# Mutational analysis of a minibinder against chloroplast ribosomal protein L5

The target was the chloroplastic 50S ribosomal protein L5.

Target sequence: MRTIRVEKLVINICVGESGDAVSKAARVLQQISGQEPVYGKARFTIRSFSIRRNEKISVHATIRGEKALEILERGLKVKEYELVKRNFSESGNFGFGIQEHIDLGIKYDPNTGIFGMDFYVQLARPGGRVSKRKAQRSRIGYSHKVTREEAMEWFKKTYDGIILDKAK

Starting binder sequence: DEEDRRLYEEHMRIGREIVAEIVENGSEYADDAAFMLDMMKAYEGRPEGLIRAFNALMVVKAQYDQ

Predicted structure:
Amino acid sequence: MRTIRVEKLVINICVGESGDAVSKAARVLQQISGQEPVYGKARFTIRSFSIRRNEKISVHATIRGEKALEILERGLKVKEYELVKRNFSESGNFGFGIQEHIDLGIKYDPNTGIFGMDFYVQLARPGGRVSKRKAQRSRIGYSHKVTREEAMEWFKKTYDGIILDKAK
Amino acid sequence: DEEDRRLYEEHMRIGREIVAEIVENGSEYADDAAFMLDMMKAYEGRPEGLIRAFNALMVVKAQYDQ
């Protein structure tokens, strides 16, 4: 059966400054994901924010499996299961952001503060067995691609979600 | 609007170069890099989202560089 599923969930917190704030964001992301996050570094010096090249300015976690589904639903609940068409890519992936991590059910801690974050969701169909595929024809339709329309229908069906024409 | 288009094209150019290197070297991060580039494409016309998706790609680049 070739059903669309969540291949992975990526959560990224862009802090825009180095130091204590990025460490706090990492702890928040570890609490959400159960994984040690990876740090992103500034590509260039940004003098207006006193950020030097190679300073840590973001944190990132890639989550797979059942945990990814659990966290994704918590994030979609914050969005009230409402997305817009522009949230979906032509390859059938989608993304959205939330403004406050505490909306995921995390207690507010004044020493940590509040962080927004972005969710990026890769959708895919299970691939066929490569050893059994007809190589010439399979190059064009090698795997069943997920389209934007298919991803939107999957979202509506899976979560009783709503696709709006533009964000409120 | 003209600035948003330039910003998009500049980040996409850099992103494609990053992904091409990772993919050509057969890295375990090739799929992750291609995925983040796809998310960047979805943010055409939305510069804040584009920049954040680019920053997420830069995390994949950092993993690859290790």

All structures and binding effects described here were computed, and confirming them would require experiments.

## 1. p.Glu44Asp

Against the starting design, which served as the first parent, p.Glu44Asp likely lost on predicted binding. Glu44, in a binder loop, had made a backbone hydrogen bond to target Arg86, whereas the shorter aspartate only grazed target Arg86 and Asn87. Binder Arg46 also lost its hydrogen bond to the Arg86 backbone. New packing by binder His11 and Val59 apparently did not compensate, and Glu44 was kept.

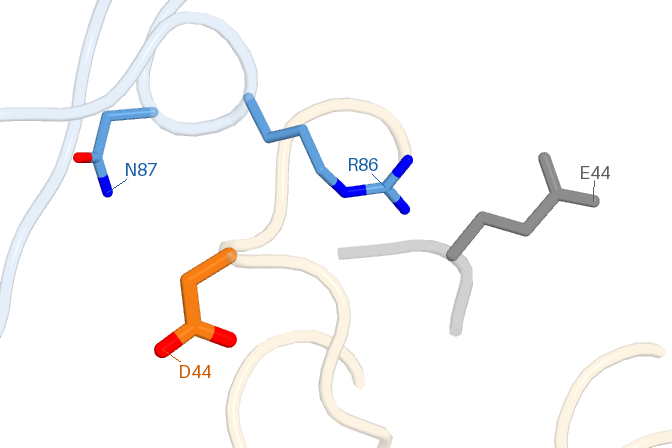
p.Glu44Asp near target Arg86 and Asn87 (blue), with the old binder laid onto the new pose, the old side chain in gray and the new one in orange. Each close-up shows one of several predicted models, with close polar atoms joined by dashes; a bond that most other predictions lack is treated as absent in the text.

## 2. p.Arg46Lys

As a result of p.Arg46Lys, predicted affinity decreased. Both versions of this loop residue packed against target Arg86 despite their like charges, but only arginine hydrogen-bonded to its backbone. Lysine probably retained the repulsion without the guanidinium group that helped offset it. The parent was unchanged.

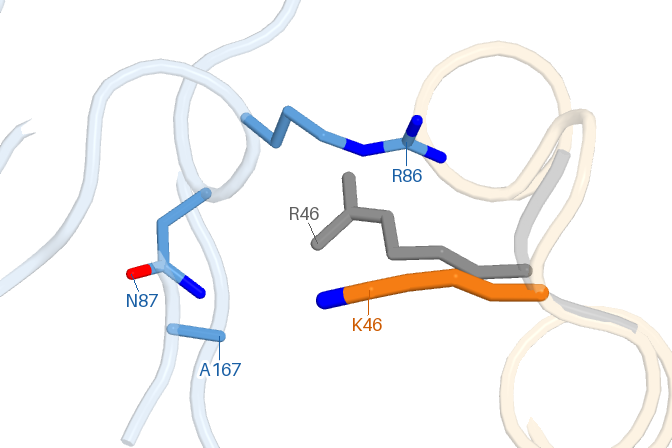
p.Arg46Lys with target Arg86, Asn87 and Ala167.

## 3. p.Arg52Lys

Binding was modelled for p.Arg52Lys, which helped it. In helix 3, lysine reproduced arginine's packing against target Cys14 and Asp118 and its salt bridge to Asp118, while binder Met58 lost contact with target Arg43. These contacts did not explain the gain. The variant became the parent.

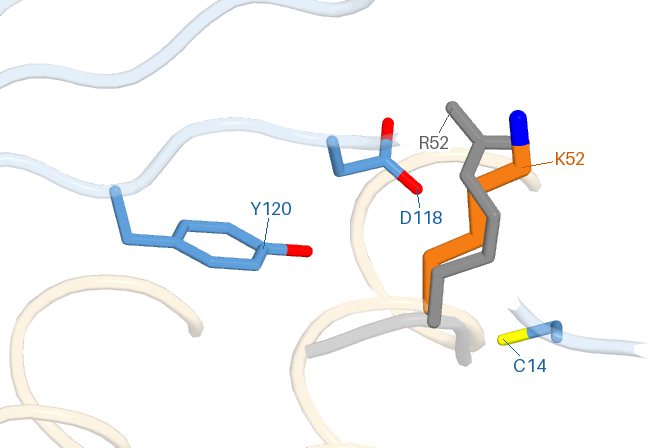
p.Arg52Lys beside target Cys14, Asp118 and Tyr120.

## 4. p.Asp38Arg

Relative to the parent, p.Asp38Arg greatly reduced predicted binding. Asp38, in helix 2, had hydrogen-bonded to target Ser89, Ser91 and Asn93, and without it the binder could not be placed reliably. A compact carboxylate suits such hydroxyl and amide donors, whereas arginine, a long donor itself, was probably a poor match. Asp38 was retained.

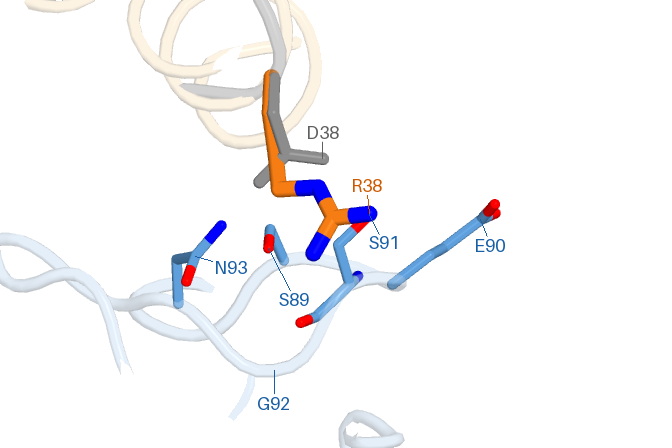
p.Asp38Arg laid onto the parent's pose, with target Ser89, Ser91 and Asn93.

## 5. p.Phe54Ala

Compared with the parent, p.Phe54Ala was predicted to reduce affinity sharply. Phe54, in helix 3, had only brushed target Phe44, and alanine made no consistent contact. The binder nevertheless shifted: its Ile51 met target Phe49, but its Ala42 left target Ser89, and hydrogen bonds from its Arg46 and Ala53 were lost. The ring may therefore have supported the binder's fold or orientation. The mutation was discarded.

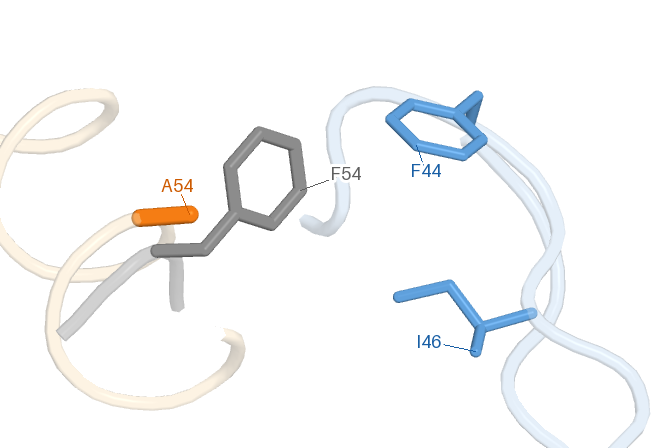
p.Phe54Ala near target Phe44 and Ile46.

## 6. p.Gly45Asp

For p.Gly45Asp, computed binding was far down. Both residues made only marginal contact with target Arg86, so the contacts offered no explanation. The binder loop may have needed a backbone conformation more accessible to glycine, which was kept.

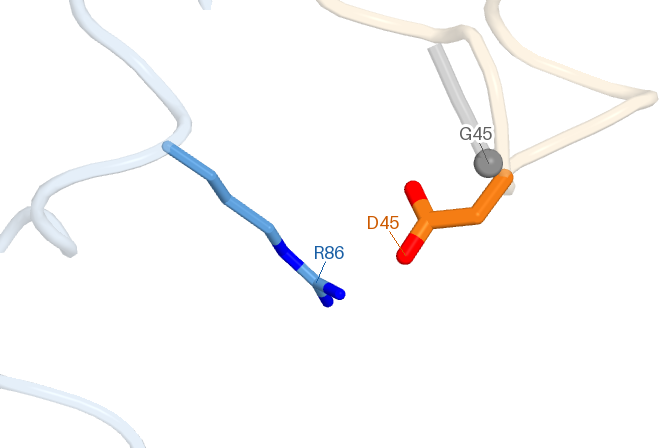
p.Gly45Asp next to target Arg86.

## 7. p.Glu10Pro and p.Phe35Ile

Against the parent, p.Glu10Pro with p.Phe35Ile likely lost heavily on predicted binding. Glu10, in helix 1, had rested on target Ile46, while Phe35, in helix 2, had covered target Lys8, Val10, Asn93, Tyr120, Val121 and Gln122. The variant yielded no dependable complex and was dropped. Proline could have disrupted helix 1, and isoleucine might not have spanned the surface under the ring, but their effects were not separated.

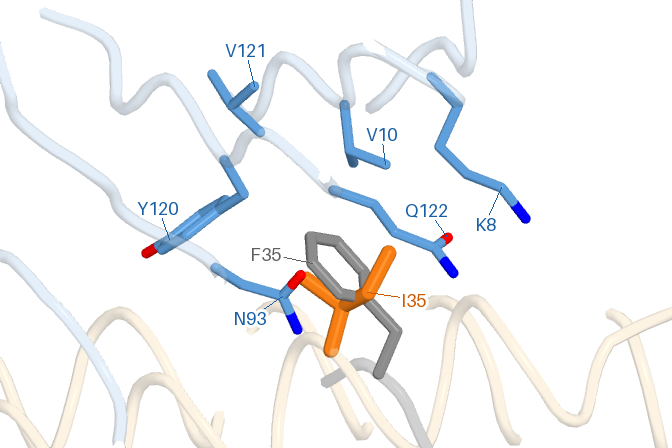
p.Phe35Ile among target Lys8, Val10, Asn93, Tyr120, Val121 and Gln122.

## 8. p.Lys52Arg and p.Ala53Tyr

With p.Lys52Arg and p.Ala53Tyr, expected affinity fell steeply. In the parent's helix 3, Lys52 had paired with target Asp118, and Ala53 had lain against target Tyr120, making a backbone hydrogen bond to it. The variant's placement was uncertain. Since Arg52 had been compatible with the starting complex, crowding by the bulky new tyrosine seemed the likelier disruption, although it was not tested alone. Neither mutation was kept.

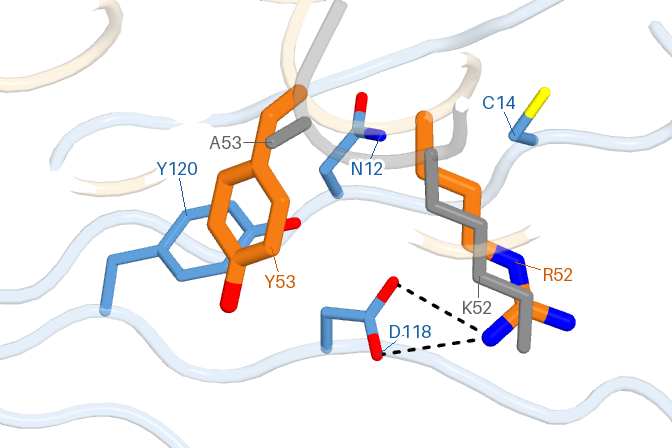
p.Lys52Arg and p.Ala53Tyr with target Asn12, Cys14, Asp118 and Tyr120.

## 9. p.Asp38Asn and p.Ala56Pro

Binding was computed for p.Asp38Asn with p.Ala56Pro, which hurt it severely. Binder Asp38 had engaged target Ser89, Ser91 and Asn93, and binder Ala56 had touched target Asn12, but the variant had no well-defined binding mode. The neutral amide may have been a weaker hydrogen-bond acceptor, proline may have distorted helix 3, or both. The parent stood.

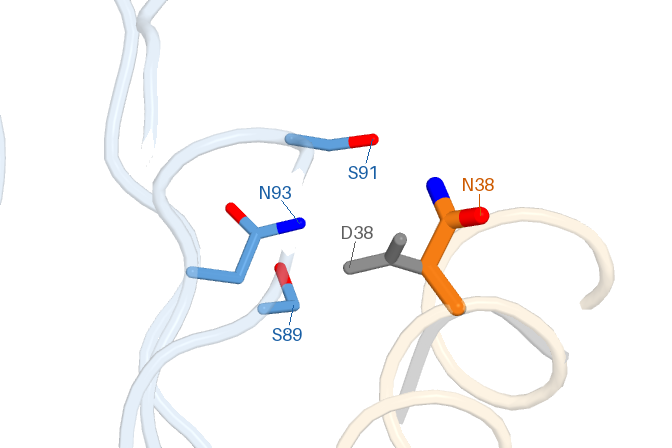
p.Asp38Asn laid onto the parent's pose, beside target Ser89, Ser91 and Asn93.

## 10. p.Lys52Glu

The predicted effect of p.Lys52Glu was a large reduction in binding. Lysine had packed against target Cys14 and formed a salt bridge with target Asp118. Glutamate would have brought a negative charge to that aspartate, and repulsion plausibly explained why no reliable complex emerged. Lys52 was retained.

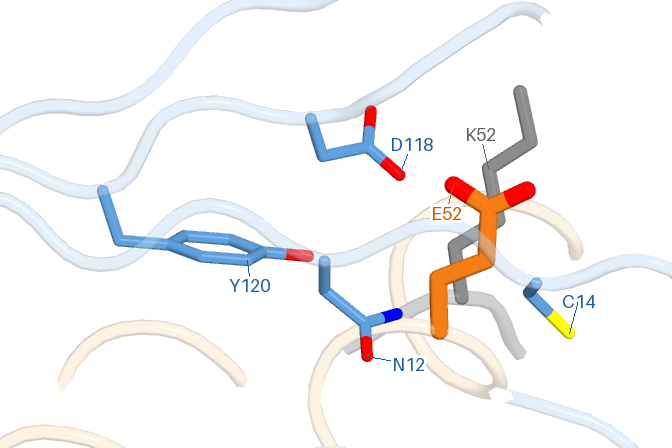
p.Lys52Glu near target Asn12, Cys14, Asp118 and Tyr120.

## 11. p.His11Phe and p.Ala42Thr

Together, p.His11Phe and p.Ala42Thr were predicted to enhance affinity over the parent. In helix 1, His11 had scarcely reached target Ile46, whereas phenylalanine packed against it and binder Ile14 joined in. In helix 2, threonine maintained alanine's contact with target Ser89.

Better hydrophobic coverage of Ile46 was a plausible cause, but neither mutation was isolated. The gain came despite the loss of binder Lys52's salt bridge to target Asp118 and binder Ala53's hydrogen bond to target Tyr120, suggesting that neither was indispensable. Both mutations joined Lys52 in the new parent.

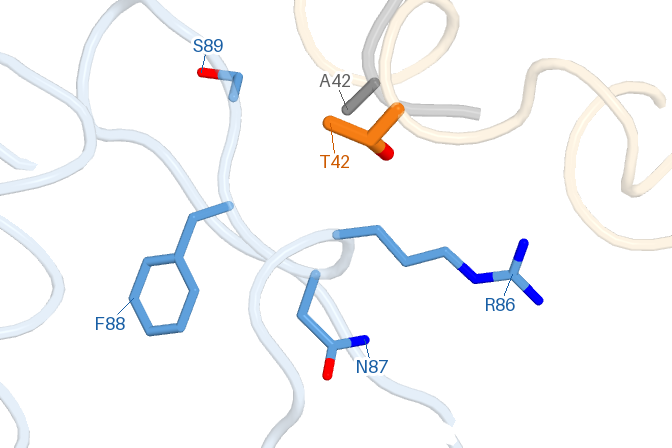
p.Ala42Thr with target Arg86, Asn87, Phe88 and Ser89.

## 12. p.Glu3Leu and p.Asp38Leu

For p.Glu3Leu with p.Asp38Leu, the prediction was much weaker binding. Glu3, in helix 1, had only skimmed target Phe49, whereas leucine at binder position 38 removed the side-chain acceptors for target Ser89, Ser91 and Asn93. Like the earlier Asp38 variants, this one could not be positioned with confidence. That pattern implicated the missing carboxylate without excluding an effect of Leu3. Neither mutation was carried forward.

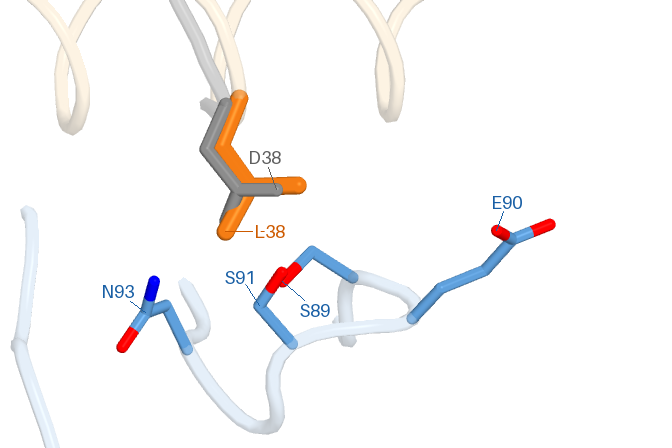
p.Asp38Leu laid onto the parent's pose, near target Ser89, Glu90, Ser91 and Asn93.

## 13. p.Tyr8Phe and p.Ile51Arg

Against the parent, p.Tyr8Phe with p.Ile51Arg likely tied on predicted binding. Position 8, in helix 1, made no persistent target contact with either ring. Binder position 51, in helix 3, lightly touched the target's own Ile51 as either isoleucine or arginine. Both sites appeared peripheral, which could explain why even an added charge was tolerated. The parent was retained.

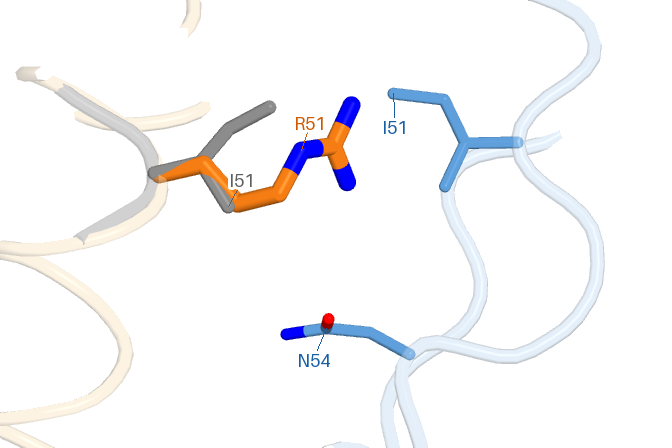
Binder p.Ile51Arg beside target Ile51 and Asn54.

## 14. p.Asp31Ala and p.Lys52Leu

As a result of p.Asp31Ala and p.Lys52Leu, modelled affinity dropped substantially. Asp31, in helix 2, had made glancing contact with target Lys8, and binder Lys52 had rested against target Cys14. The variant gave no trustworthy pose and was set aside. Neither residue formed a salt bridge in this parent, but longer-range attraction to target Lys8 and Asp118 may have mattered. Their contributions could not be distinguished.

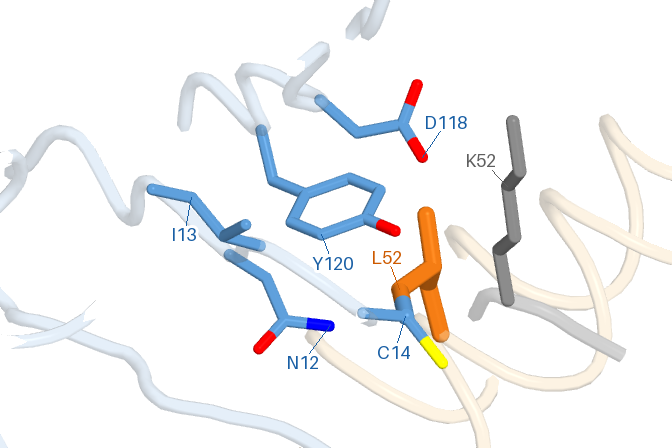
p.Lys52Leu with target Asn12, Ile13, Cys14, Asp118 and Tyr120.

## 15. p.Leu7Val and p.Asn55Asp

Binding was modelled for p.Leu7Val with p.Asn55Asp, which neither helped nor hurt it appreciably. In helix 1, valine settled against target Phe49 and Ile51, which leucine had hardly reached, but binder Ile14 left target Ile46. In helix 3, the similarly sized aspartate preserved asparagine's contact with target Cys14. The hydrophobic gains and losses may have cancelled, and the parent was kept.

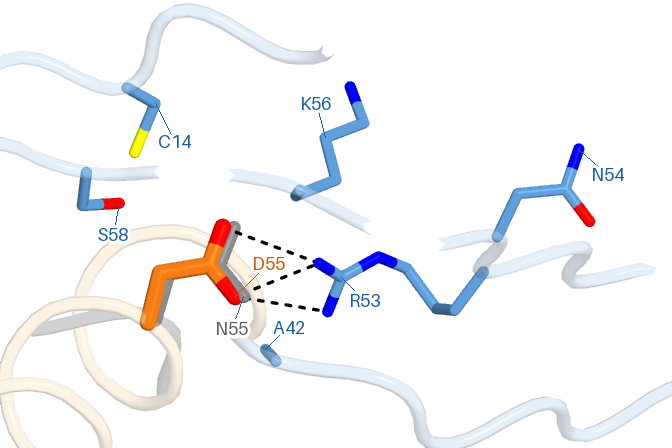
p.Asn55Asp among target Cys14, Ala42, Arg53, Asn54, Lys56 and Ser58.

## 16. p.Met39Ala and p.Lys52Gly

Relative to the parent, p.Met39Ala with p.Lys52Gly strongly reduced predicted binding. Met39, in helix 2, had reached target Asn93, Phe94 and Tyr120, of which alanine retained only Tyr120. Glycine replaced lysine's packing against target Cys14 with faint contact there and at target Asn12.

The binder shifted, gaining contacts through its Leu7, Pro47 and Ile51 but losing those of its Ile14, Met36 and Thr42. Either truncation could have loosened the interface, and glycine may also have destabilized helix 3. The variant was not adopted.

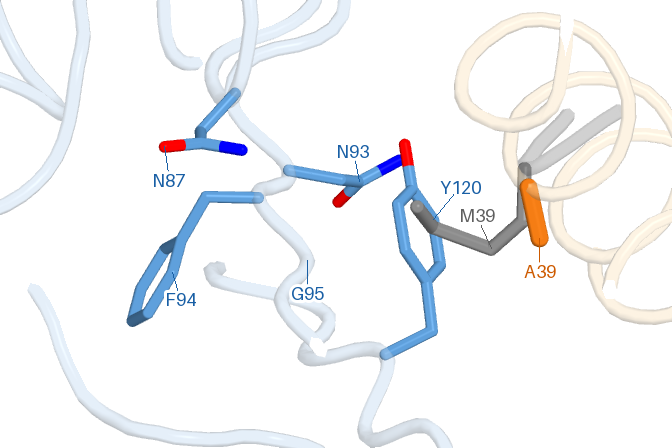
p.Met39Ala near target Asn87, Asn93, Phe94, Gly95 and Tyr120.

## The resulting design and the target's preferences

The best design was variant 11, which carried p.His11Phe, p.Ala42Thr and p.Arg52Lys. It was predicted to bind far better than the starting design, and its interface was modelled with confidence.

Final binder sequence: DEEDRRLYEEFMRIGREIVAEIVENGSEYADDAAFMLDMMKTYEGRPEGLIKAFNALMVVKAQYDQ

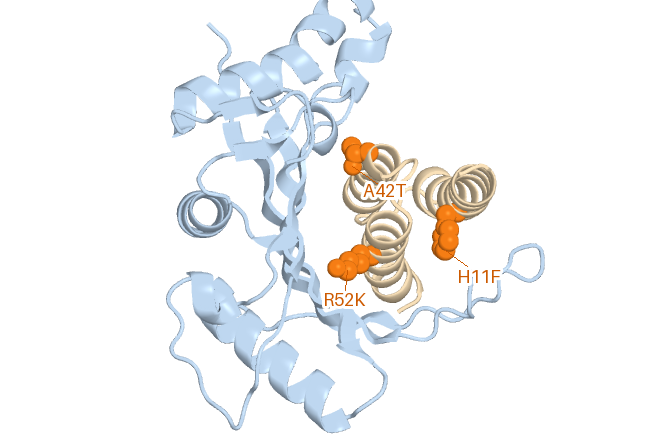
The final complex, with the target in pale blue, the binder in pale orange and side chains differing from the start as orange spheres.

Helix 2 carried much of the modelled interface. The predictions favored aspartate at binder position 38, facing target Ser89, Ser91 and Asn93. They also favored large hydrophobic residues, Phe35 and Met39, around target Tyr120, although these were replaced only in double mutants. Binder Asp32 formed salt bridges with target Lys8 and Arg64 but was never varied.

On helix 1, the predictions favored Phe11 against target Ile46, in combination with helix 2's Thr42 against target Ser89. On helix 3, they favored Lys52 near target Cys14 and Asp118, the aromatic Phe54 by target Phe44, and probably a small residue at position 53. In the binder loop, Glu44, Gly45 and Arg46 each outperformed their one tested replacement, even though the initial hydrogen bonds to target Arg86 did not persist in the final model.

Paired changes at binder positions 8 and 51, or 7 and 55, were tolerated. The predictions argued against replacing Asp38 or Gly45, truncating Phe54 or placing an acid at position 52. Less directly, they disfavored uncharged residues at position 52 and proline within the helices.